The target is methylated-DNA--[protein]-cysteine S-methyltransferase from Acidobacteriota.

Target sequence: MAQIPWNQRVWRLVNRIPEGRVASYGQIARLLGEPRKARHVGYALAATPPGLIIPWQRVVNGQGRISFPEHSEKYRRQRGKLEDEGVEFSESGRINLRLFGWQPEG

Starting nanobody, numbered sequentially along the chain: QVQLQESGGGLVQAGDSLRLSCAASGRTFEFYRIGWFRQAPGKEREFVAASLLREYYADSVKGRFTISRNNAKNTVYLQMNSLKPEDTAVYYCVAVLAGEGRRGLPANSYSYWGQGTQVTVSS

A model of the two together, with the target as the first chain:
Amino acid sequence: MAQIPWNQRVWRLVNRIPEGRVASYGQIARLLGEPRKARHVGYALAATPPGLIIPWQRVVNGQGRISFPEHSEKYRRQRGKLEDEGVEFSESGRINLRLFGWQPEG
Amino acid sequence: QVQLQESGGGLVQAGDSLRLSCAASGRTFEFYRIGWFRQAPGKEREFVAASLLREYYADSVKGRFTISRNNAKNTVYLQMNSLKPEDTAVYYCVAVLAGEGRRGLPANSYSYWGQGTQVTVSS
């Protein structure tokens, strides 16, 4: 049987992250059965077609940080979207994953 | 689940101070954004303040009200200074699990509501 391509599996799973929650690249990779493919989750998000709207802002690294450089426009955009969703950042720019982490099993 | 009990309301004169307390029962108090809404007679519920890791205030109370939080005692406080007759309202303690509510604005973002405590500010 043909399996759904990796990028589409990433996009479908990321689309399930609720507003106000975040997941790490590693968490997404593990949920897809590929715990060693955290970087490939990043590549899949970067390859999102222009017409496909997914909540890419809800994916952060395992330290609860936005992966873009702090002075970049992409950082400011991701942080702004997350703050509008009610996610809070520490003074050092970390998200408390205990409070805001996605727990899909409940 | 969390249950909220307000206290500290009463009748005061304009310019006075008053401190409201909200005691929360239940486990995981530290996981909740807890705050205050108020409802004046004939008006809709209005956001006042909220606290989790950061504090948020309505513009109408900035500089006069201070929200604070004591996780060890499972209690949130609202210090209200320079009270005005316009602050007269029933004040409700409200709570929502972190990650389930927008940054303190809509009333429908809060899952749990206390019974309310009356604050009356006379001229």

Nothing here has been assayed; every structure and every effect on binding is a model's prediction.

Say whether G99A is predicted to hurt or help the nanobody's binding to the target.

Prediction: Hurts, badly. G99, in the binder's CDR3, only grazes the target's E19, G20, R21 and F100, yet with alanine there the model cannot place the nanobody confidently. The site may have no room for a methyl group, or the loop may need a backbone shape that only glycine adopts easily.

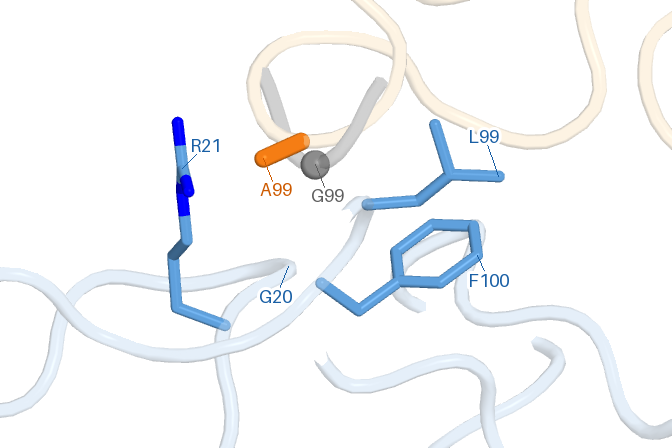
G99A near the target's G20, R21, L99 and F100, with the old side chain gray, the new one orange and target residues blue. Here and below, any dashes link polar atoms that lie close in one sampled model; the text follows the consensus of the predictions, so the two can differ.

Would you keep the A98V variant or drop it?

Prediction: Drop it; expected binding suffers. The binder's A98, in CDR3, hydrogen-bonds through its backbone to the target's R21 and rests against the target's L99 and F100. Valine yields no reliable pose. Although it suits a hydrophobic patch chemically, its branched side chain may hold the backbone too far from R21.

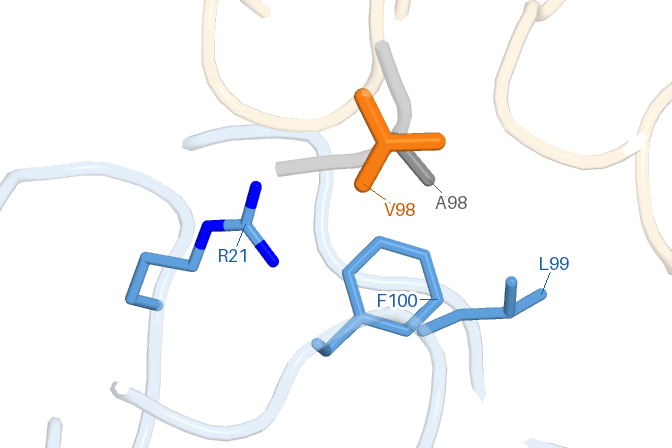
A98V beside the target's R21, L99 and F100.

Is the R33Y variant predicted to be the better binder?

Prediction: No, predicted worse. R33, in the binder's CDR1, forms a salt bridge with the target's E88 and a hydrogen bond to the backbone of its G86. Tyrosine can donate a hydrogen bond but has no positive charge to offer the glutamate, which may be why the docking becomes uncertain.

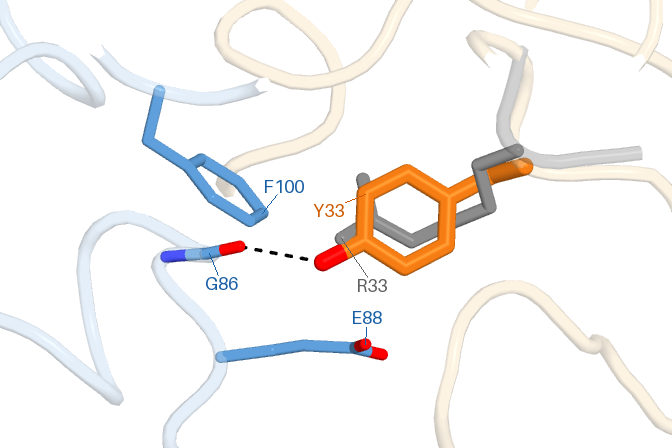
R33Y with the target's G86, E88 and F100.

Is predicted binding diminished in the Y56E variant?

Prediction: Yes, diminished. The binder's Y56, in CDR2, lies against the target's E88 and hydrogen-bonds to it. The variant has no dependable pose, plausibly because glutamate replaces a hydrogen-bond donor with a negative charge beside another negative charge.

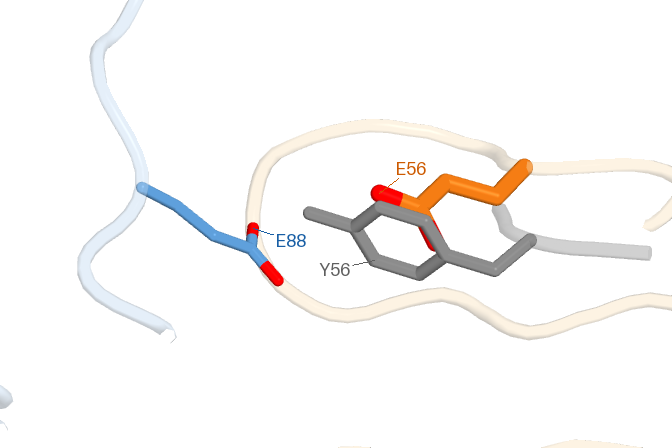
Y56E next to the target's E88.

Does G99E hurt or help modelled binding?

Prediction: Hurts, by a wide margin. Glutamate might in principle pair with the target's R21, which the binder's G99 brushes, but no convincing complex emerges. Since alanine also fares badly, the likelier problem is having any side chain here.

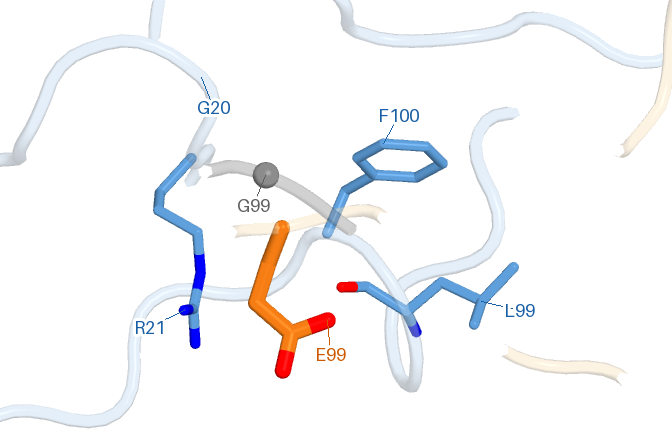
G99E near the target's G20, R21, L99 and F100.

Would you keep A98P or drop it?

Prediction: Drop it; computed binding suffers, and the pose is left in doubt. Proline restricts the backbone and removes its amide hydrogen, just where the binder's A98 makes a backbone hydrogen bond to the target's R21. Together with valine, this suggests that the position needs a small residue and an undisturbed backbone.

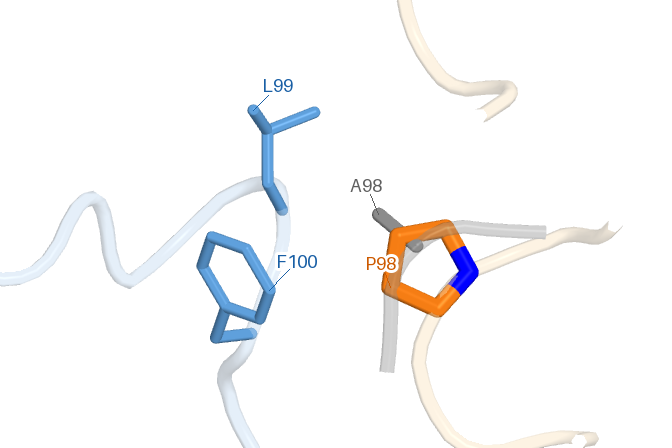
A98P beside the target's L99 and F100.

Is the L52I variant predicted to bind better?

Prediction: No, predicted worse. L52, in the binder's CDR2, nestles against the target's E88, L99 and F100. Isoleucine has the same size and a similar hydrophobicity but branches closer to the backbone, and it gives no trustworthy pose. Shape appears to matter here.

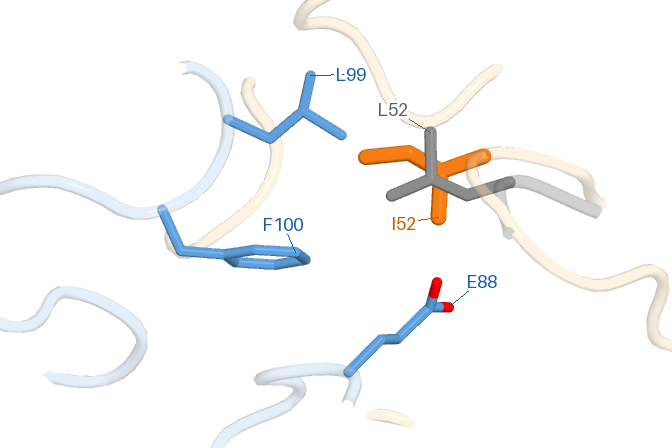
L52I among the target's E88, L99 and F100.

Does L52G diminish predicted binding?

Prediction: Yes, greatly. Glycine removes the whole side chain that meets the target's E88, L99 and F100, and the model finds no firm placement. The substitution probably leaves a gap in the hydrophobic part of the interface and loosens the loop.

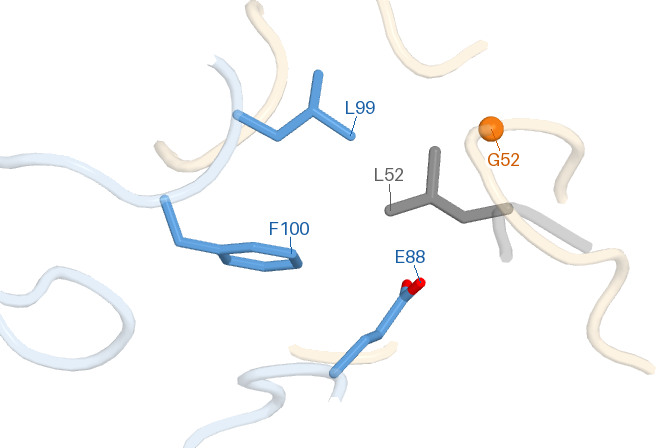
L52G among the target's E88, L99 and F100.

Say whether R33N is expected to hurt or help binding.

Prediction: Hurts. Asparagine is polar but short and neutral, so it cannot reproduce the arginine's salt bridge to the target's E88 and may not reach its G86. As with tyrosine, the pose is unresolved, consistent with a need for a long, positive side chain.

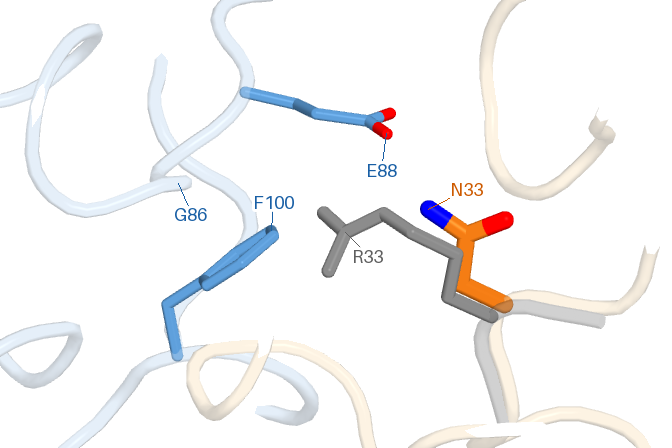
R33N with the target's G86, E88 and F100.

Would you keep the E30D + R33Y + L52F + R54F variant or drop it?

Prediction: Drop it; expected binding suffers severely, with no credible pose. In the parent sequence, E30, R33 and R54 form salt bridges with the target's R98, E88 and E83 respectively. This trial shortens the first residue, strips the charge from the other two and puts a ring in place of the binder's L52. R33Y is unfavorable alone, but the other shares of the loss cannot be separated.

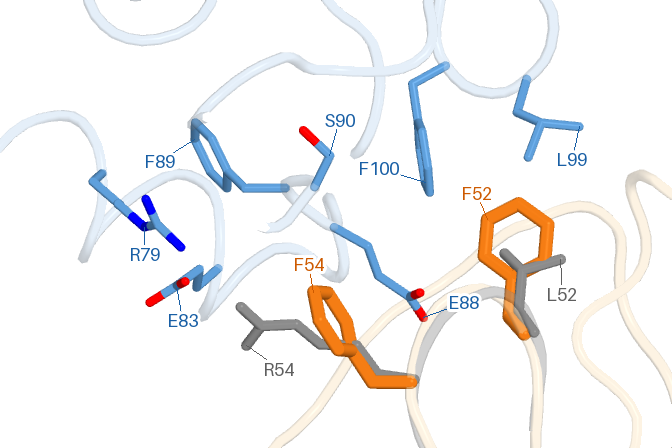
R54F and L52F overlaid on the parent's pose, with the target's R79, E83, E88, L99 and F100.

Is L52R predicted to make a better binder?

Prediction: No, predicted far worse. Arginine could conceivably pair with the target's E88, but it also brings a long, charged side chain to the target's hydrophobic L99 and F100. No reliable complex results, again suggesting that leucine's fit is hard to replace.

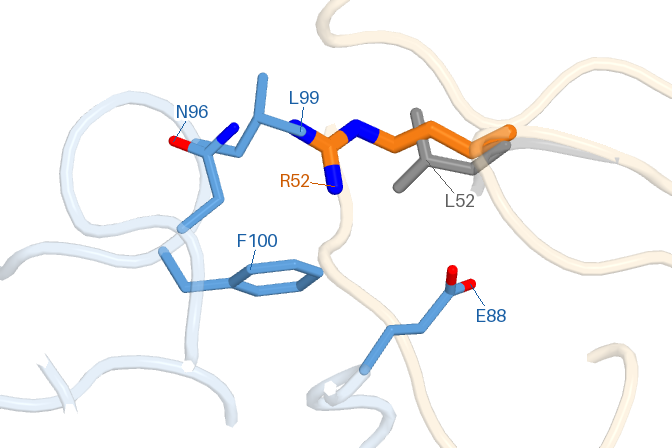
L52R overlaid on the parent's pose, with the target's E88, N96, L99 and F100.

Is modelled binding diminished in the E30M + F31Q + L52N + R103N variant?

Prediction: Yes, sharply diminished, and the docking is uncertain. The binder loses the charge with which E30 pairs with the target's R98. Its F31, which leans on the target's R98 and L99, turns polar, as does its L52. The binder's R103 has only glancing contact with the target's E83, D84 and G86. Lost hydrophobic contact is a plausible cause, though no single substitution can be blamed.

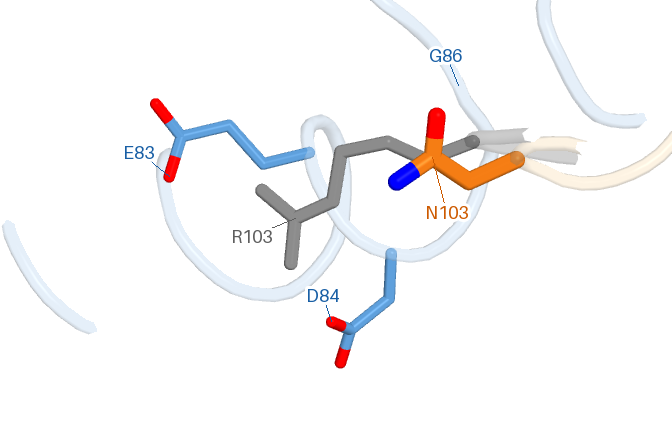
R103N overlaid on the parent's pose, with the target's E83, D84 and G86.

Does R102G hurt or help predicted binding?

Prediction: Helps. The binder's R102, in CDR3, forms a salt bridge with the target's E19, whereas glycine only skims the target's D84, E85 and G86. The binder's R54 also stops resting against the target's E88, and its A98 against the target's L99.

Those losses do not explain a gain, but the neighboring residue may. The binder's R103 now settles against the target's E83 and D84 and forms a salt bridge with D84, so glycine may free the loop to turn toward this acidic patch. The variant becomes the parent sequence.

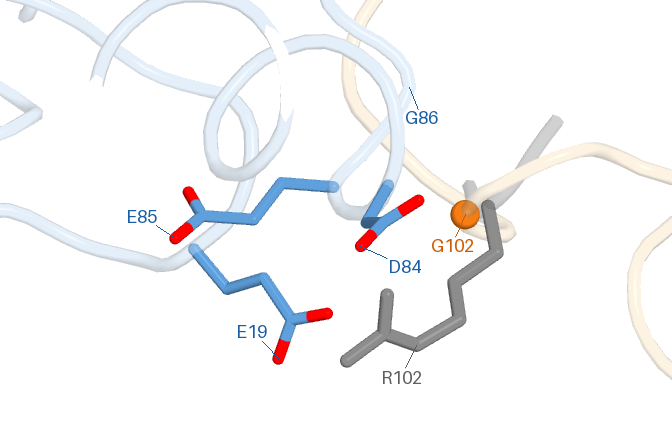
R102G with the target's E19, D84, E85 and G86.

Would you keep R54L + G99A + E100V + R103Y or drop it?

Prediction: Drop it; computed binding suffers heavily, and no pose is secure. Tyrosine cannot maintain the salt bridge from the binder's R103 to the target's D84. The binder's R54, which now hydrogen-bonds to the target's E88 and the backbone of its F89, turns hydrophobic, while the binder's E100 has no stable contact to lose. G99A is very damaging alone in the starting design and could account for much of this result.

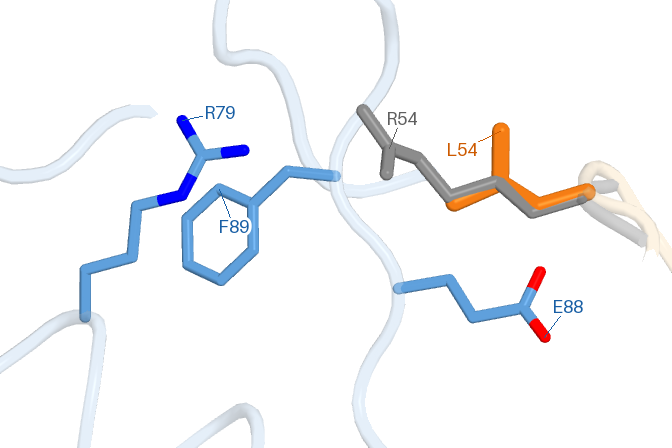
R54L near the target's R79, E88 and F89.

Is the S111D variant predicted to be the better binder?

Prediction: No, predicted much worse, without a dependable pose. S111, late in the binder's CDR3, makes no lasting contact with the target, so the contacts do not explain the result. The added charge may disturb the loop's own shape.

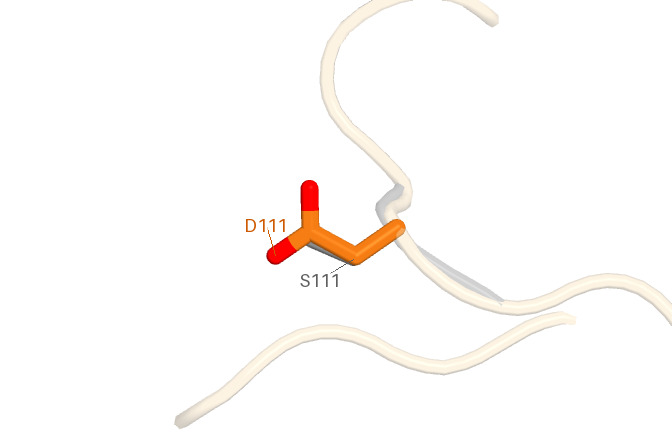
S111D overlaid on the parent's pose, with no target residue close enough to draw.

Is expected binding diminished by F31N + R33F + L52P + L97I?

Prediction: Yes, strongly diminished, and the model cannot settle on a complex. The binder gives up F31's ring against the target's R98 and L99, R33's salt bridge to the target's E88, and L52's fit against the target's hydrophobic patch. The binder's L97 only brushes the target's R21. The loss agrees with earlier trials at positions 33 and 52, though this one isolates neither.

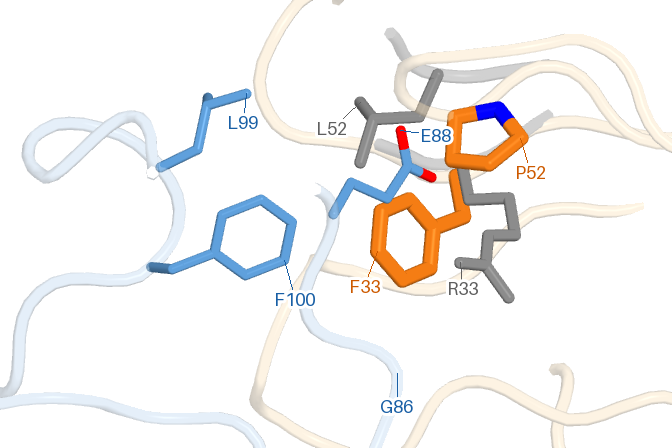
L52P and R33F overlaid on the parent's pose, with the target's G86, E88, L99 and F100.

Say whether E30S + E100R + G102R + R103G is predicted to hurt or help binding.

Prediction: Hurts. The binder's S30 loses the salt bridge to the target's R98 and merely grazes its L99. The binder's G103 loses the salt bridge to the target's D84, keeping only faint contact nearby. Arginine restored at binder position 102 just brushes the target's E19, and the binder's new R100 sits near the target's R21, a like charge.

The binder's R54 regains its close contact with the target's E88, but that evidently does not compensate. The two lost salt bridges are plausible causes, although neither is tested alone.

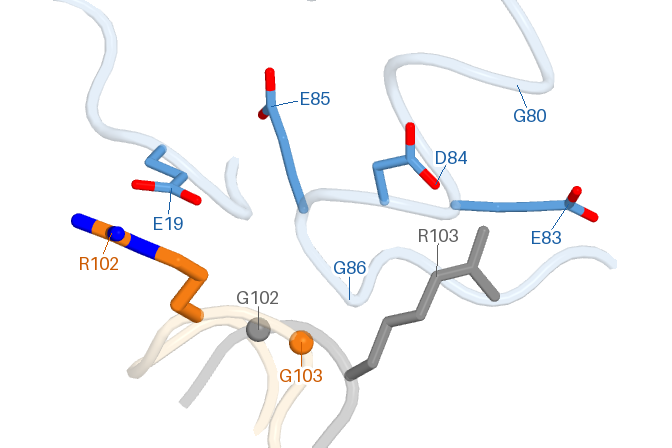
R103G and G102R with the target's E19, E83, D84, E85 and G86.

Would you keep the L53I variant or drop it?

Prediction: Keep it; modelled binding improves. Like leucine, isoleucine at this CDR2 position makes a backbone hydrogen bond to the target's E88 and lies against its E88 and L99. It also reaches the target's S90. Branching near the backbone may suit this spot, even though the same swap is unfavorable next door at binder position 52. The new parent sequence carries R102G + L53I.

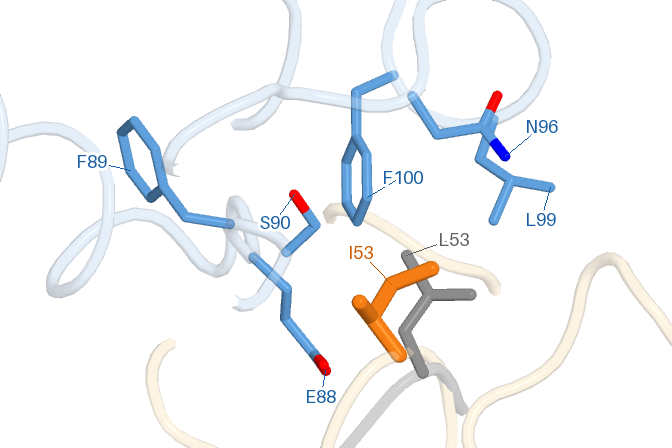
L53I among the target's E88, F89, S90, L99 and F100.

Is the I53V + L97Q + E100R + P106T variant predicted to be the better binder?

Prediction: Yes, predicted better. The binder's V53 retains the backbone hydrogen bond to the target's E88 and the contacts with its E88 and S90, but no longer rests against its L99. The binder's Q97 grazes the target's R21 just as leucine does, and binder positions 100 and 106 make no stable contact before or after. The contacts do not explain the gain, and no one substitution can take the credit. All four are carried forward.

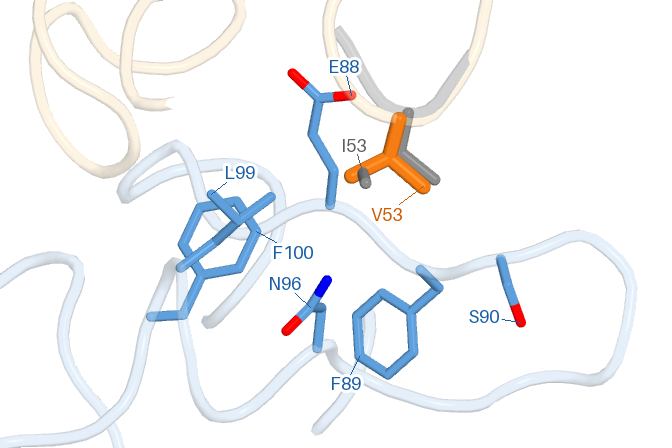
I53V among the target's E88, F89, S90, L99 and F100.

The best design overall is therefore the starting nanobody with L53V + L97Q + E100R + R102G + P106T. It has a confidently modelled interface and is predicted to bind far better than the start.

Final sequence: QVQLQESGGGLVQAGDSLRLSCAASGRTFEFYRIGWFRQAPGKEREFVAASLVREYYADSVKGRFTISRNNAKNTVYLQMNSLKPEDTAVYYCVAVQAGRGGRGLTANSYSYWGQGTQVTVSS

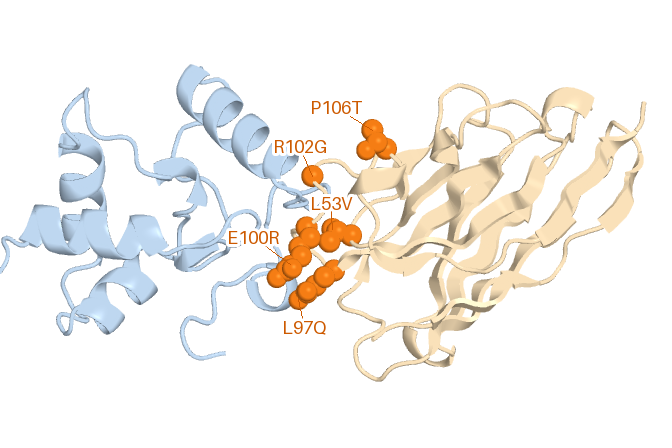
The final complex, with the target pale blue, the binder pale orange and the side chains that differ from the start as orange spheres.

What does this target want from a binder?

The predictions favor a binder organized around the target's E88, with R33 supplying a salt bridge and positions 53 and 54 supplying backbone hydrogen bonds. Against the target's hydrophobic L99 and F100, they favor leucine at binder position 52 and a small alanine at 98, whose backbone also bonds to the target's R21. Binder position 53 suits a hydrophobic residue branched near the backbone that reaches the target's S90.

In CDR3, the predictions favor glycine at 99 and 102, with R103 facing the target's acidic E83 and D84. The binder's E30 and F31 hold the target's R98 through charge and ring contact, though they and R103 are changed only in combination.

The predictions argue against adding a side chain at binder position 99, enlarging or stiffening 98, replacing L52, neutralizing R33, or putting an acid at 56 or 111. A salt bridge need not be preserved for its own sake, since giving up the one from the binder's R102 to the target's E19 improves predicted binding.